# A helical minibinder on a cyanobacterial DUF1877 protein

The surface covered by this binder combined exposed strand residues, short stretches of helix, an acidic loop and both ends of the target chain. It belonged to a DUF1877 family protein from Cyanophyceae, against which the 87-residue minibinder laid its second and third helices.

Target sequence: MGTTIWVLSKSKMTEGDDLDHSALFYAVEMLDPICEKLGLVKLSSFLDWTDFNINMSEDEEFPDEDTLRDTTSWFSPSEALPMLRALREYVKNSESERKSLFEQGKEHLSEELIEDLEDCIAKVEQISADGDLFHFCVVM

Starting binder: NFFEELFEIIEELLEFVEENAKSKFYVLRFKSFQKQLEFIADEIEDLIENPEKFNEEKLKELIEEFIVVMKNFLRFLKELFEEIESQ

This is the structural model for those sequences.
Amino acid sequence: MGTTIWVLSKSKMTEGDDLDHSALFYAVEMLDPICEKLGLVKLSSFLDWTDFNINMSEDEEFPDEDTLRDTTSWFSPSEALPMLRALREYVKNSESERKSLFEQGKEHLSEELIEDLEDCIAKVEQISADGDLFHFCVVM
Amino acid sequence: NFFEELFEIIEELLEFVEENAKSKFYVLRFKSFQKQLEFIADEIEDLIENPEKFNEEKLKELIEEFIVVMKNFLRFLKELFEEIESQ
């Protein structure tokens, strides 16, 4: 069980199970340059660190749901989907390119990366169909 | 093992919270704490179990982080159970 990202929607915050996309999160630093090379917005642009920061916070009060929803960043699916789809195709085209996205000792995650991207795309597409906003919640 | 027993208890608490919390927001926050504690615990175990990686300063930092997140988790649990007990 390692660090991960969850796809959250603004109106529902979370919808059910299997939220973890750990392979995708470990690959973000290597995927961002690929986004730039392809002329696309960076994957890291859609990360939200608020839950991580709250859990480490010395503040005496936790934000309630409405406060958290209203004070964090949310993004249009249309800003992210072209990039996510391009990344999916990029990593599917070459096993060696896919493995190169991970540091030594984590190459085994390369097989899960395609599944993580496909699941994130499906979730962000559903959020788009709902007329909603999203972000990738970092949990580490 | 201490961490194994701890996270078994946390998982049992999660099942209770999933059944009883009025808002999925609390379940999300619970799971966020659980994963953060698991990550820190895994890093602590990695340092202890791999002598070539062992670093006393890093271990101390990880233990301090674990304590901070655990204290916040316990505060969160107190608020959550008060919410569950309210009508």

All structures described here, and all gains, losses and neutral effects, were computed rather than measured. Each variant was made from, and compared with, the best design up to that point, called the reference. Changes always refer to binder residues.

## 1. F25→N/R29→H/F33→Q

In the starting binder, F25 lay against target M13, D64, E65 and L68. R29 formed a salt bridge with target D51, touched I54 and hydrogen-bonded to N55, while F33 rested on target N55 and F62. The variant was predicted to bind far less tightly than the reference. It could not be placed reliably, perhaps because two aromatic surfaces and a charge pair disappeared together.

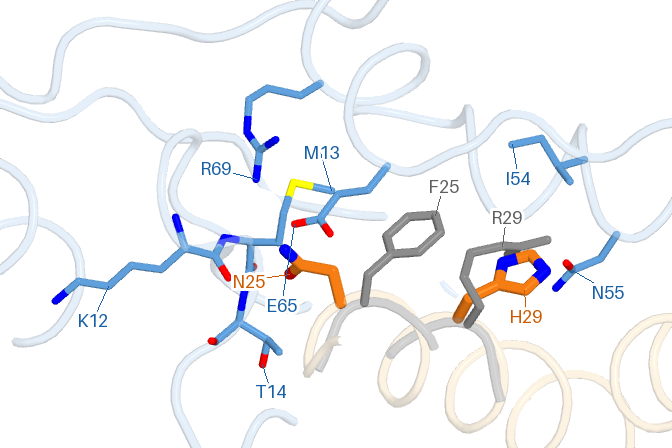
F25→N and R29→H overlaid on the reference pose near target M13, I54, N55 and E65, with old side chains gray, new ones orange and target residues blue. Throughout, dashed lines are the polar contacts of just the one model drawn; the text goes by what most predictions agree on, which may be fewer bonds.

## 2. K31→L

Binder K31 lay against target W6. In the model, leucine appeared detrimental to binding. It still touched W6, but other contacts lapsed, including that of binder L28 with target L8. A flexible, positive side chain may have suited this acidic target better.

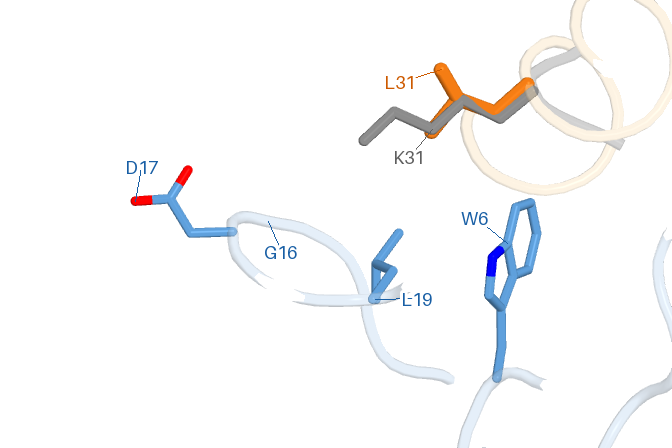
K31→L beside target W6, G16, D17 and L19.

## 3. S32→E

The small binder residue S32 touched target W6 and hydrogen-bonded to N55. Glutamate made predicted binding much weaker. No dependable arrangement of the complex emerged. A likely difficulty was burying a longer, negative side chain near target D51.

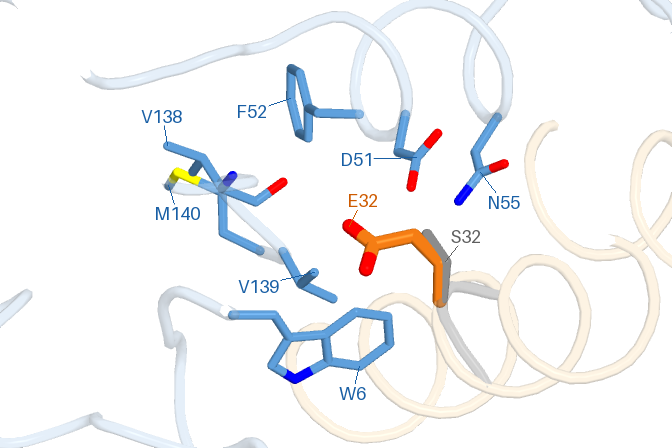
S32→E overlaid on the reference pose among target W6, D51, N55 and V139.

## 4. E79→I

On the binder's third helix, E79 leaned on F62 of the target's acidic loop. The computed verdict on isoleucine was an equivalent binder. The F62 contact persisted, suggesting that it did not depend on the carboxylate.

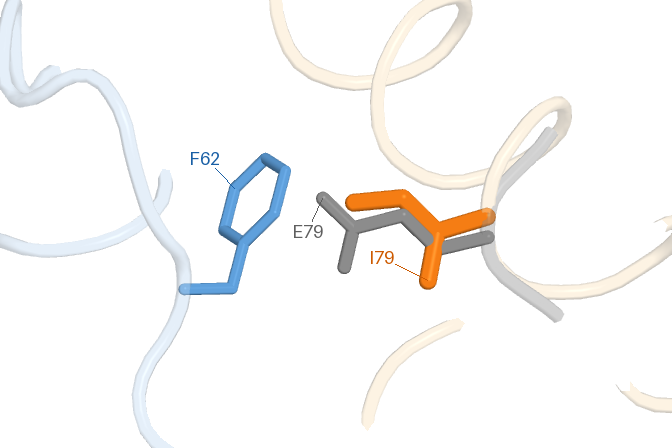
E79→I next to target F62.

## 5. F25→H

The ring of binder F25 spanned target M13, D64, E65 and L68. The histidine variant was predicted to bind about as tightly as the reference, and was not retained. H25 touched target T14 and E65, while binder K31 gained a salt bridge to target D18, which may have offset the reduced packing.

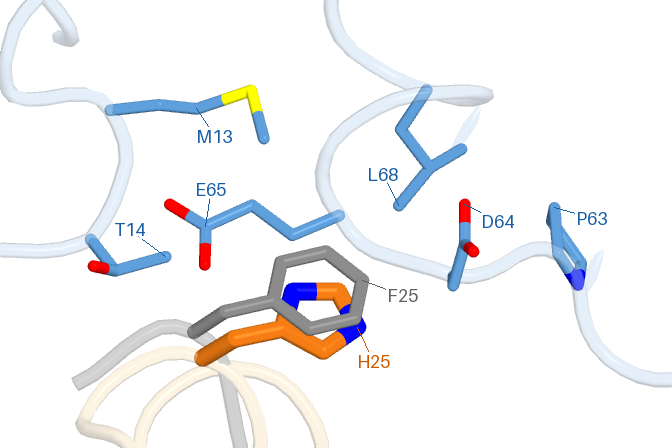
F25→H among target M13, T14, D64, E65 and L68.

## 6. E79→M

This change again replaced the binder glutamate beside target F62. Methionine appeared inconsequential for predicted binding. It too rested on F62, and binder Q36 gained a hydrogen bond to the backbone of target M140. As with isoleucine, added hydrophobicity seemed to offer little here.

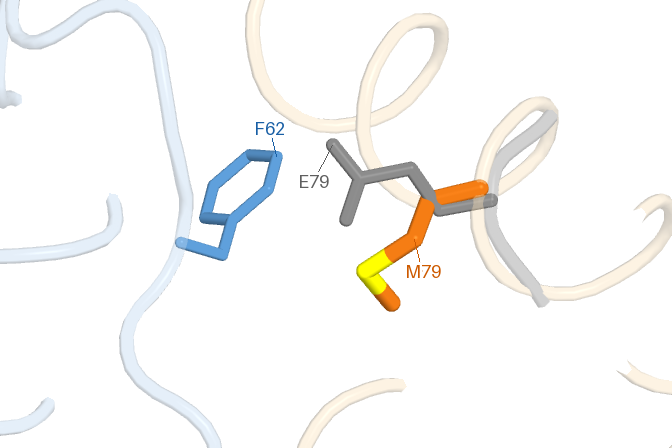
E79→M next to target F62.

## 7. K24→Y/L28→Y/N72→Y

Binder K24 grazed target T14, and L28 sat on target W6 and L8. N72 hydrogen-bonded to the target backbone at N55 and S57 and touched F62. The three tyrosines made modelled binding much weaker. The variant had no trustworthy pose. Crowding was plausible, but this result alone could not locate it.

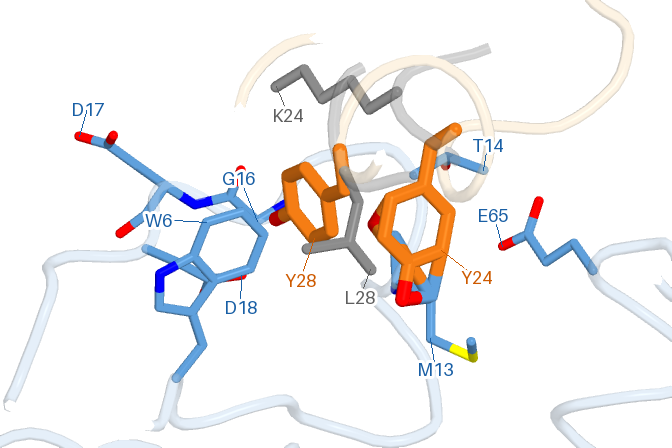
L28→Y and K24→Y near target W6, M13, T14 and G16.

## 8. N72→Y

Here binder N72, with its bonds to the backbone of target N55 and S57, was replaced alone. The prediction was a severely impaired binder. Again the complex could not be modelled with confidence, so this change was enough to produce a loss like the preceding one. A compact amide probably fitted the target backbone in a way that a long phenol could not.

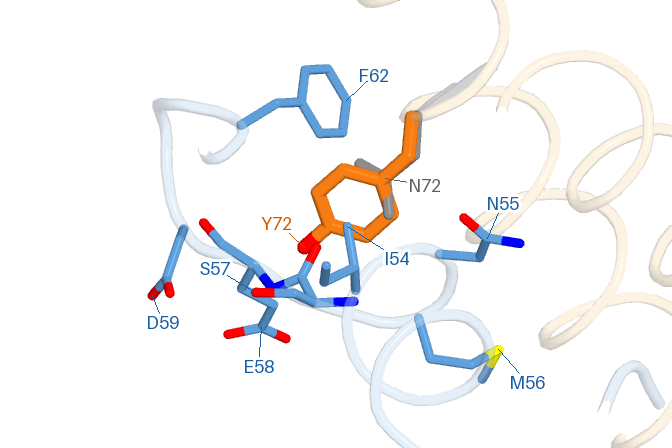
N72→Y overlaid on the reference pose beside target N55, M56, S57 and F62.

## 9. F33→R/K35→E/Q36→I

Binder F33 touched target N55 and F62. K35 crossed target T4, W6 and V139 and paired with D20, while Q36 met target F52 and M140 and hydrogen-bonded to N55. The variant was predicted to bind far less tightly. The binder shifted: R33 reached target M140, I36 scarcely met target G2, and E35 lay near the like charge of target D20. Repulsion and lost packing probably both contributed.

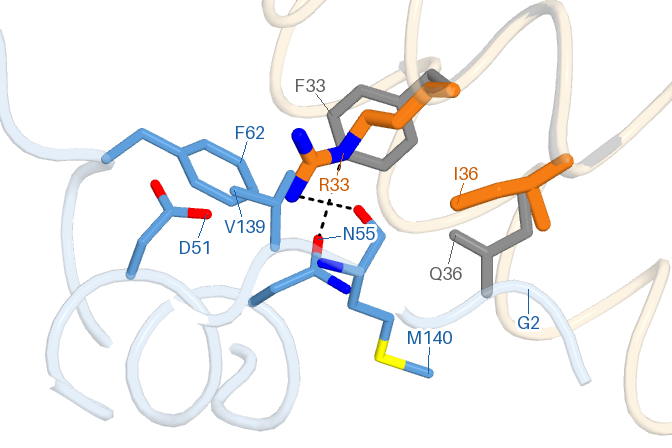
Q36→I and F33→R near target G2, N55, F62 and M140, with the old binder overlaid on the new pose.

## 10. K31→V/S32→W/Q36→H

Binder K31 and S32 both touched target W6, and S32 and Q36 both hydrogen-bonded to target N55. Together the changes appeared detrimental to modelled binding. V31 nearly lost W6, H36 kept the bond to N55, and W32 reached target D51, L68, C137 and V139. Binder R29 lost its salt bridge to D51, suggesting that the indole gained its contacts at a neighbor's expense.

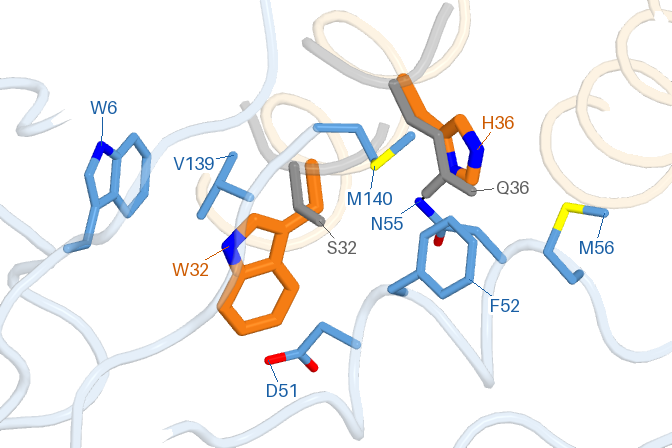
S32→W and Q36→H among target W6, D51, F52, N55 and M140.

## 11. K35→N

Binder K35 combined packing on target T4, W6 and V139 with a salt bridge to D20. Asparagine made predicted binding weaker. Of those partners it kept only V139, adding a hydrogen bond to the backbone of target M140. That bond apparently could not replace lysine's reach and charge.

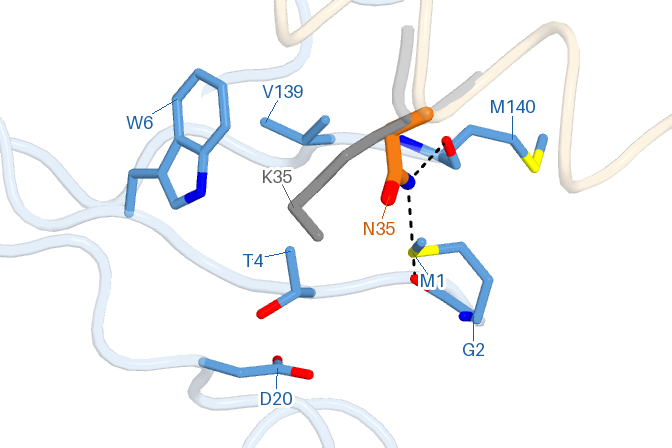
K35→N near target T4, W6, D20, V139 and M140.

## 12. K31→Y/R75→A/E79→L

Binder K31 touched target W6, and R75 and E79 flanked target F62. R75 also hydrogen-bonded to the target backbone at D59 and E60. The computed verdict was an impaired binder. The contacts with W6 and F62 survived, but A75 could only rest against the loop. Losing arginine's hydrogen bonds was a plausible cause, though the other changes may have shared in it.

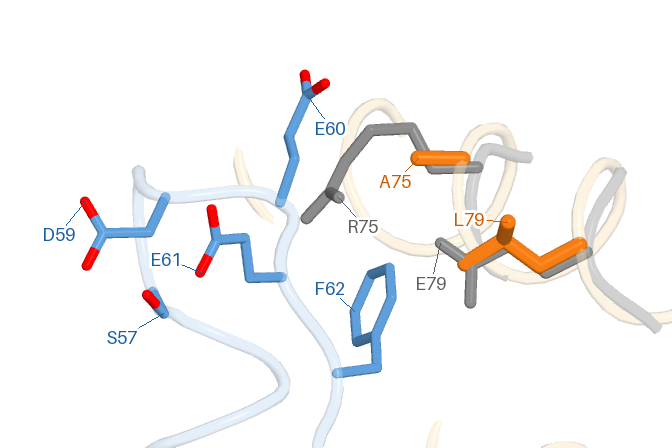
R75→A and E79→L beside target D59, E60 and F62.

## 13. L28→F

Binder L28 rested on the target strand residues W6 and L8. The phenylalanine variant was predicted to bind more tightly, and became the reference. F28 kept both partners and extended to target T14, G16 and D51, while binder F25 also gained T14. The broader ring probably filled space that leucine had left open.

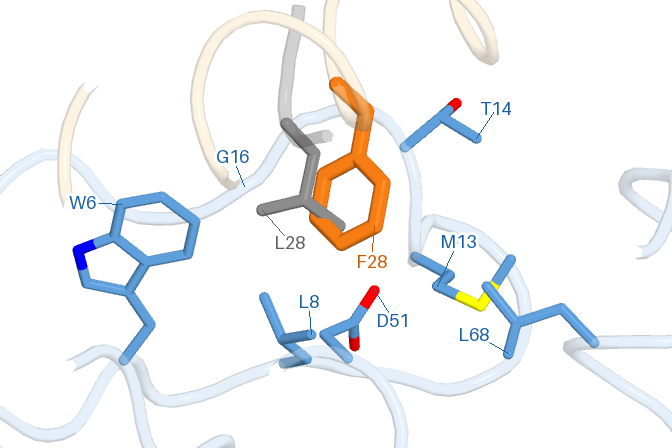
L28→F among target W6, L8, T14, G16 and D51.

## 14. F25→R/F28→Y/R29→N

Binder F25 now touched target T14, D64, E65 and L68, F28 spanned the patch from target W6 to D51, and R29 paired with D51. The combination appeared highly detrimental to predicted binding. In a shifted pose, R25 took over the salt bridge, Y28 bonded to the backbone of target D17, and N29 bonded to target D51 and N55. Binder F33 lost target F62, and K35 lost target V139. The new polar bonds seemed a poor exchange for the earlier fit.

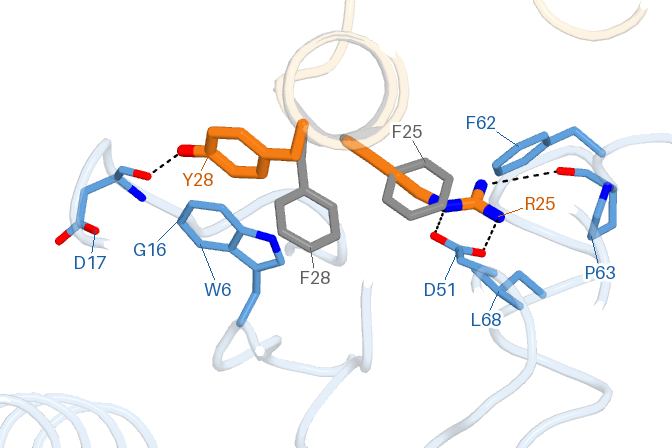
F25→R and F28→Y near target W6, D17, D51 and P63, with the old binder overlaid on the new pose.

## 15. R29→S/V68→Y/E79→V

Binder R29 engaged target D51, I54 and N55, V68 touched target M56, and E79 touched target F62. The changes made computed binding much weaker. No reliable pose was found. Since position 79 had tolerated other hydrophobic residues, the lost salt bridge or the bulk at 68 seemed likelier causes.

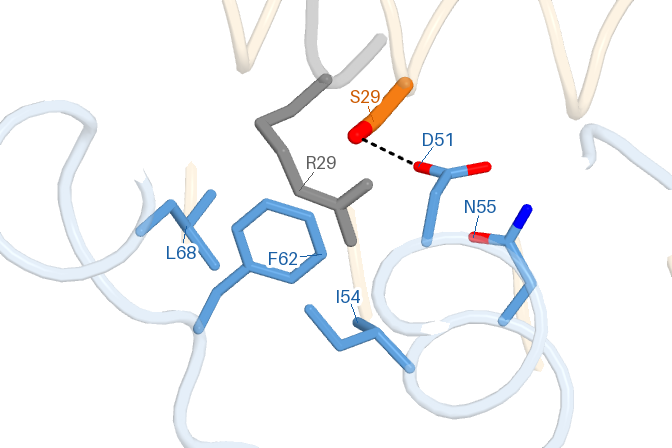
R29→S near target D51, I54 and N55.

## 16. K22→E/F39→L/I40→L

Binder F39 lay on target G2 and M140, whereas K22 and I40 had no persistent contact with the target. The prediction was an improved binder, and all three changes passed into the reference. L39 settled against target G2, T3 and V139, while E22 and L40 still lacked stable partners there. Binder F28 traded target W6 for M13. Leucine may have fitted better between the target's chain ends, but indirect effects of the other two changes could not be excluded.

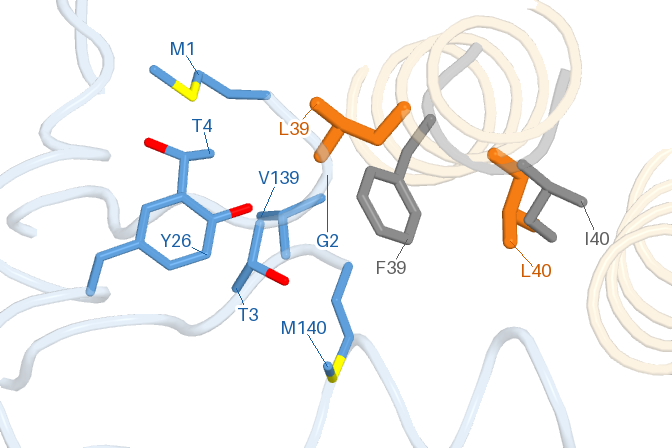
F39→L and I40→L near target G2, T3, V139 and M140.

## 17. K35→Y/L39→Y/V68→N

Binder K35 touched target W6 and V139 and paired with D20. L39 covered target G2, T3 and V139, and V68 met target M56 and E58. The variant was predicted to bind far less tightly. Y35 hydrogen-bonded to target D20 and the G2 backbone, Y39 touched target G2 and M140, and N68 bonded to the backbone of target M56. These bonds apparently did not repay the loss of a charge pair and of aliphatic packing.

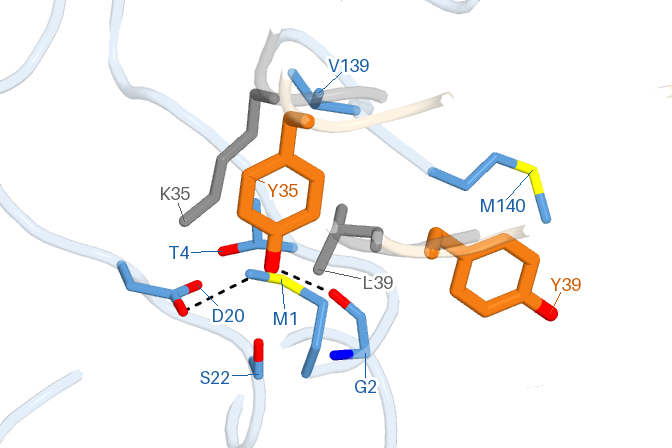
K35→Y and L39→Y near target G2, T4, D20 and M140.

## 18. K24→L/R29→T/E65→V

Binder K24 brushed target T14, R29 bonded to target D51 and N55, and the binder's own E65 rested on target M56. The changes appeared strongly detrimental to modelled binding. L24 touched target T14 and E15, and V65 kept M56, but T29 made no lasting contact. Threonine was probably too short to stand in for arginine, although that change was not tested alone.

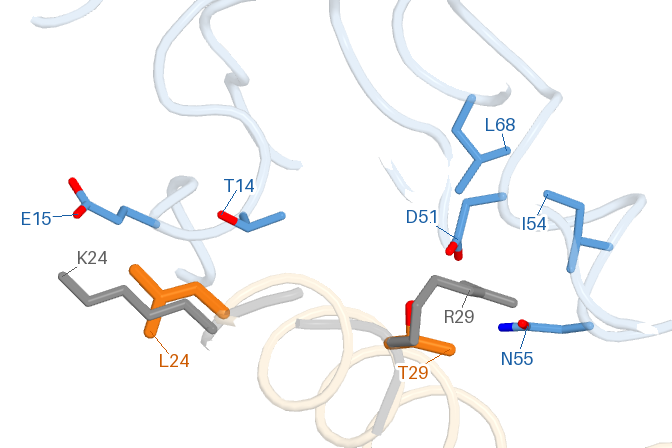
R29→T and K24→L near target T14, E15, D51 and N55.

## 19. K35→Y

This variant replaced only binder K35, the partner of target W6, V139 and D20. Tyrosine made predicted binding weaker. It spread over target M1, G2, T4, W6 and V139 and bonded to the G2 backbone, but the salt bridge was gone, and binder F28 lost target M13, T14 and G16. As with asparagine, the missing charge probably mattered. The larger loss in variant 17 implied a further cost from L39→Y, V68→N or both.

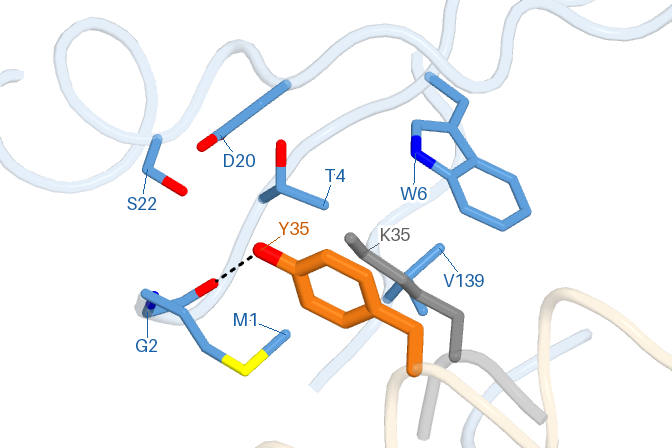
K35→Y among target M1, G2, W6, D20 and V139.

## The final design and what the target favors

The best design was variant 16, which carried K22→E/L28→F/F39→L/I40→L and was predicted to bind far better than the starting binder.

Final binder: NFFEELFEIIEELLEFVEENAESKFYVFRFKSFQKQLELLADEIEDLIENPEKFNEEKLKELIEEFIVVMKNFLRFLKELFEEIESQ

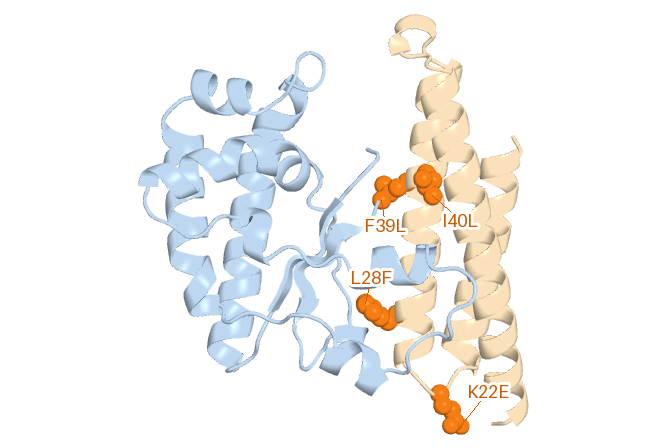
The final complex, with the target pale blue, the binder pale orange and side chains that differ from the start shown as orange spheres.

On the binder's second helix, the predictions favored hydrophobic packing interleaved with specific polar contacts. Phenylalanine at 28, facing target L8, T14 and G16, was the only change shown to help on its own. Leucine at 39 suited the target's chain ends, at least in company with E22 and L40. Position 25 accepted phenylalanine or histidine, and F33 covered target N55 and F62. Long, positive side chains at 29 and 35 answered target D51 and D20, although the evidence for R29 came only from combined changes. A small S32 and a polar Q36 hydrogen-bonded to target N55, and lysine was preferred to leucine at 31.

On the third helix, the favored design held the target's backbone through N72 and R75, covered target M56 with binder E65, V68 and V69, and surrounded target F62 with R75, F76 and a tolerant position 79.

The predictions argued against negative charge at 32, a bulky ring at 72, and removal of either salt bridge. They also gave reason to distrust new contacts as such, since several variants gained packing or hydrogen bonds while giving up established ones and were expected to bind less well.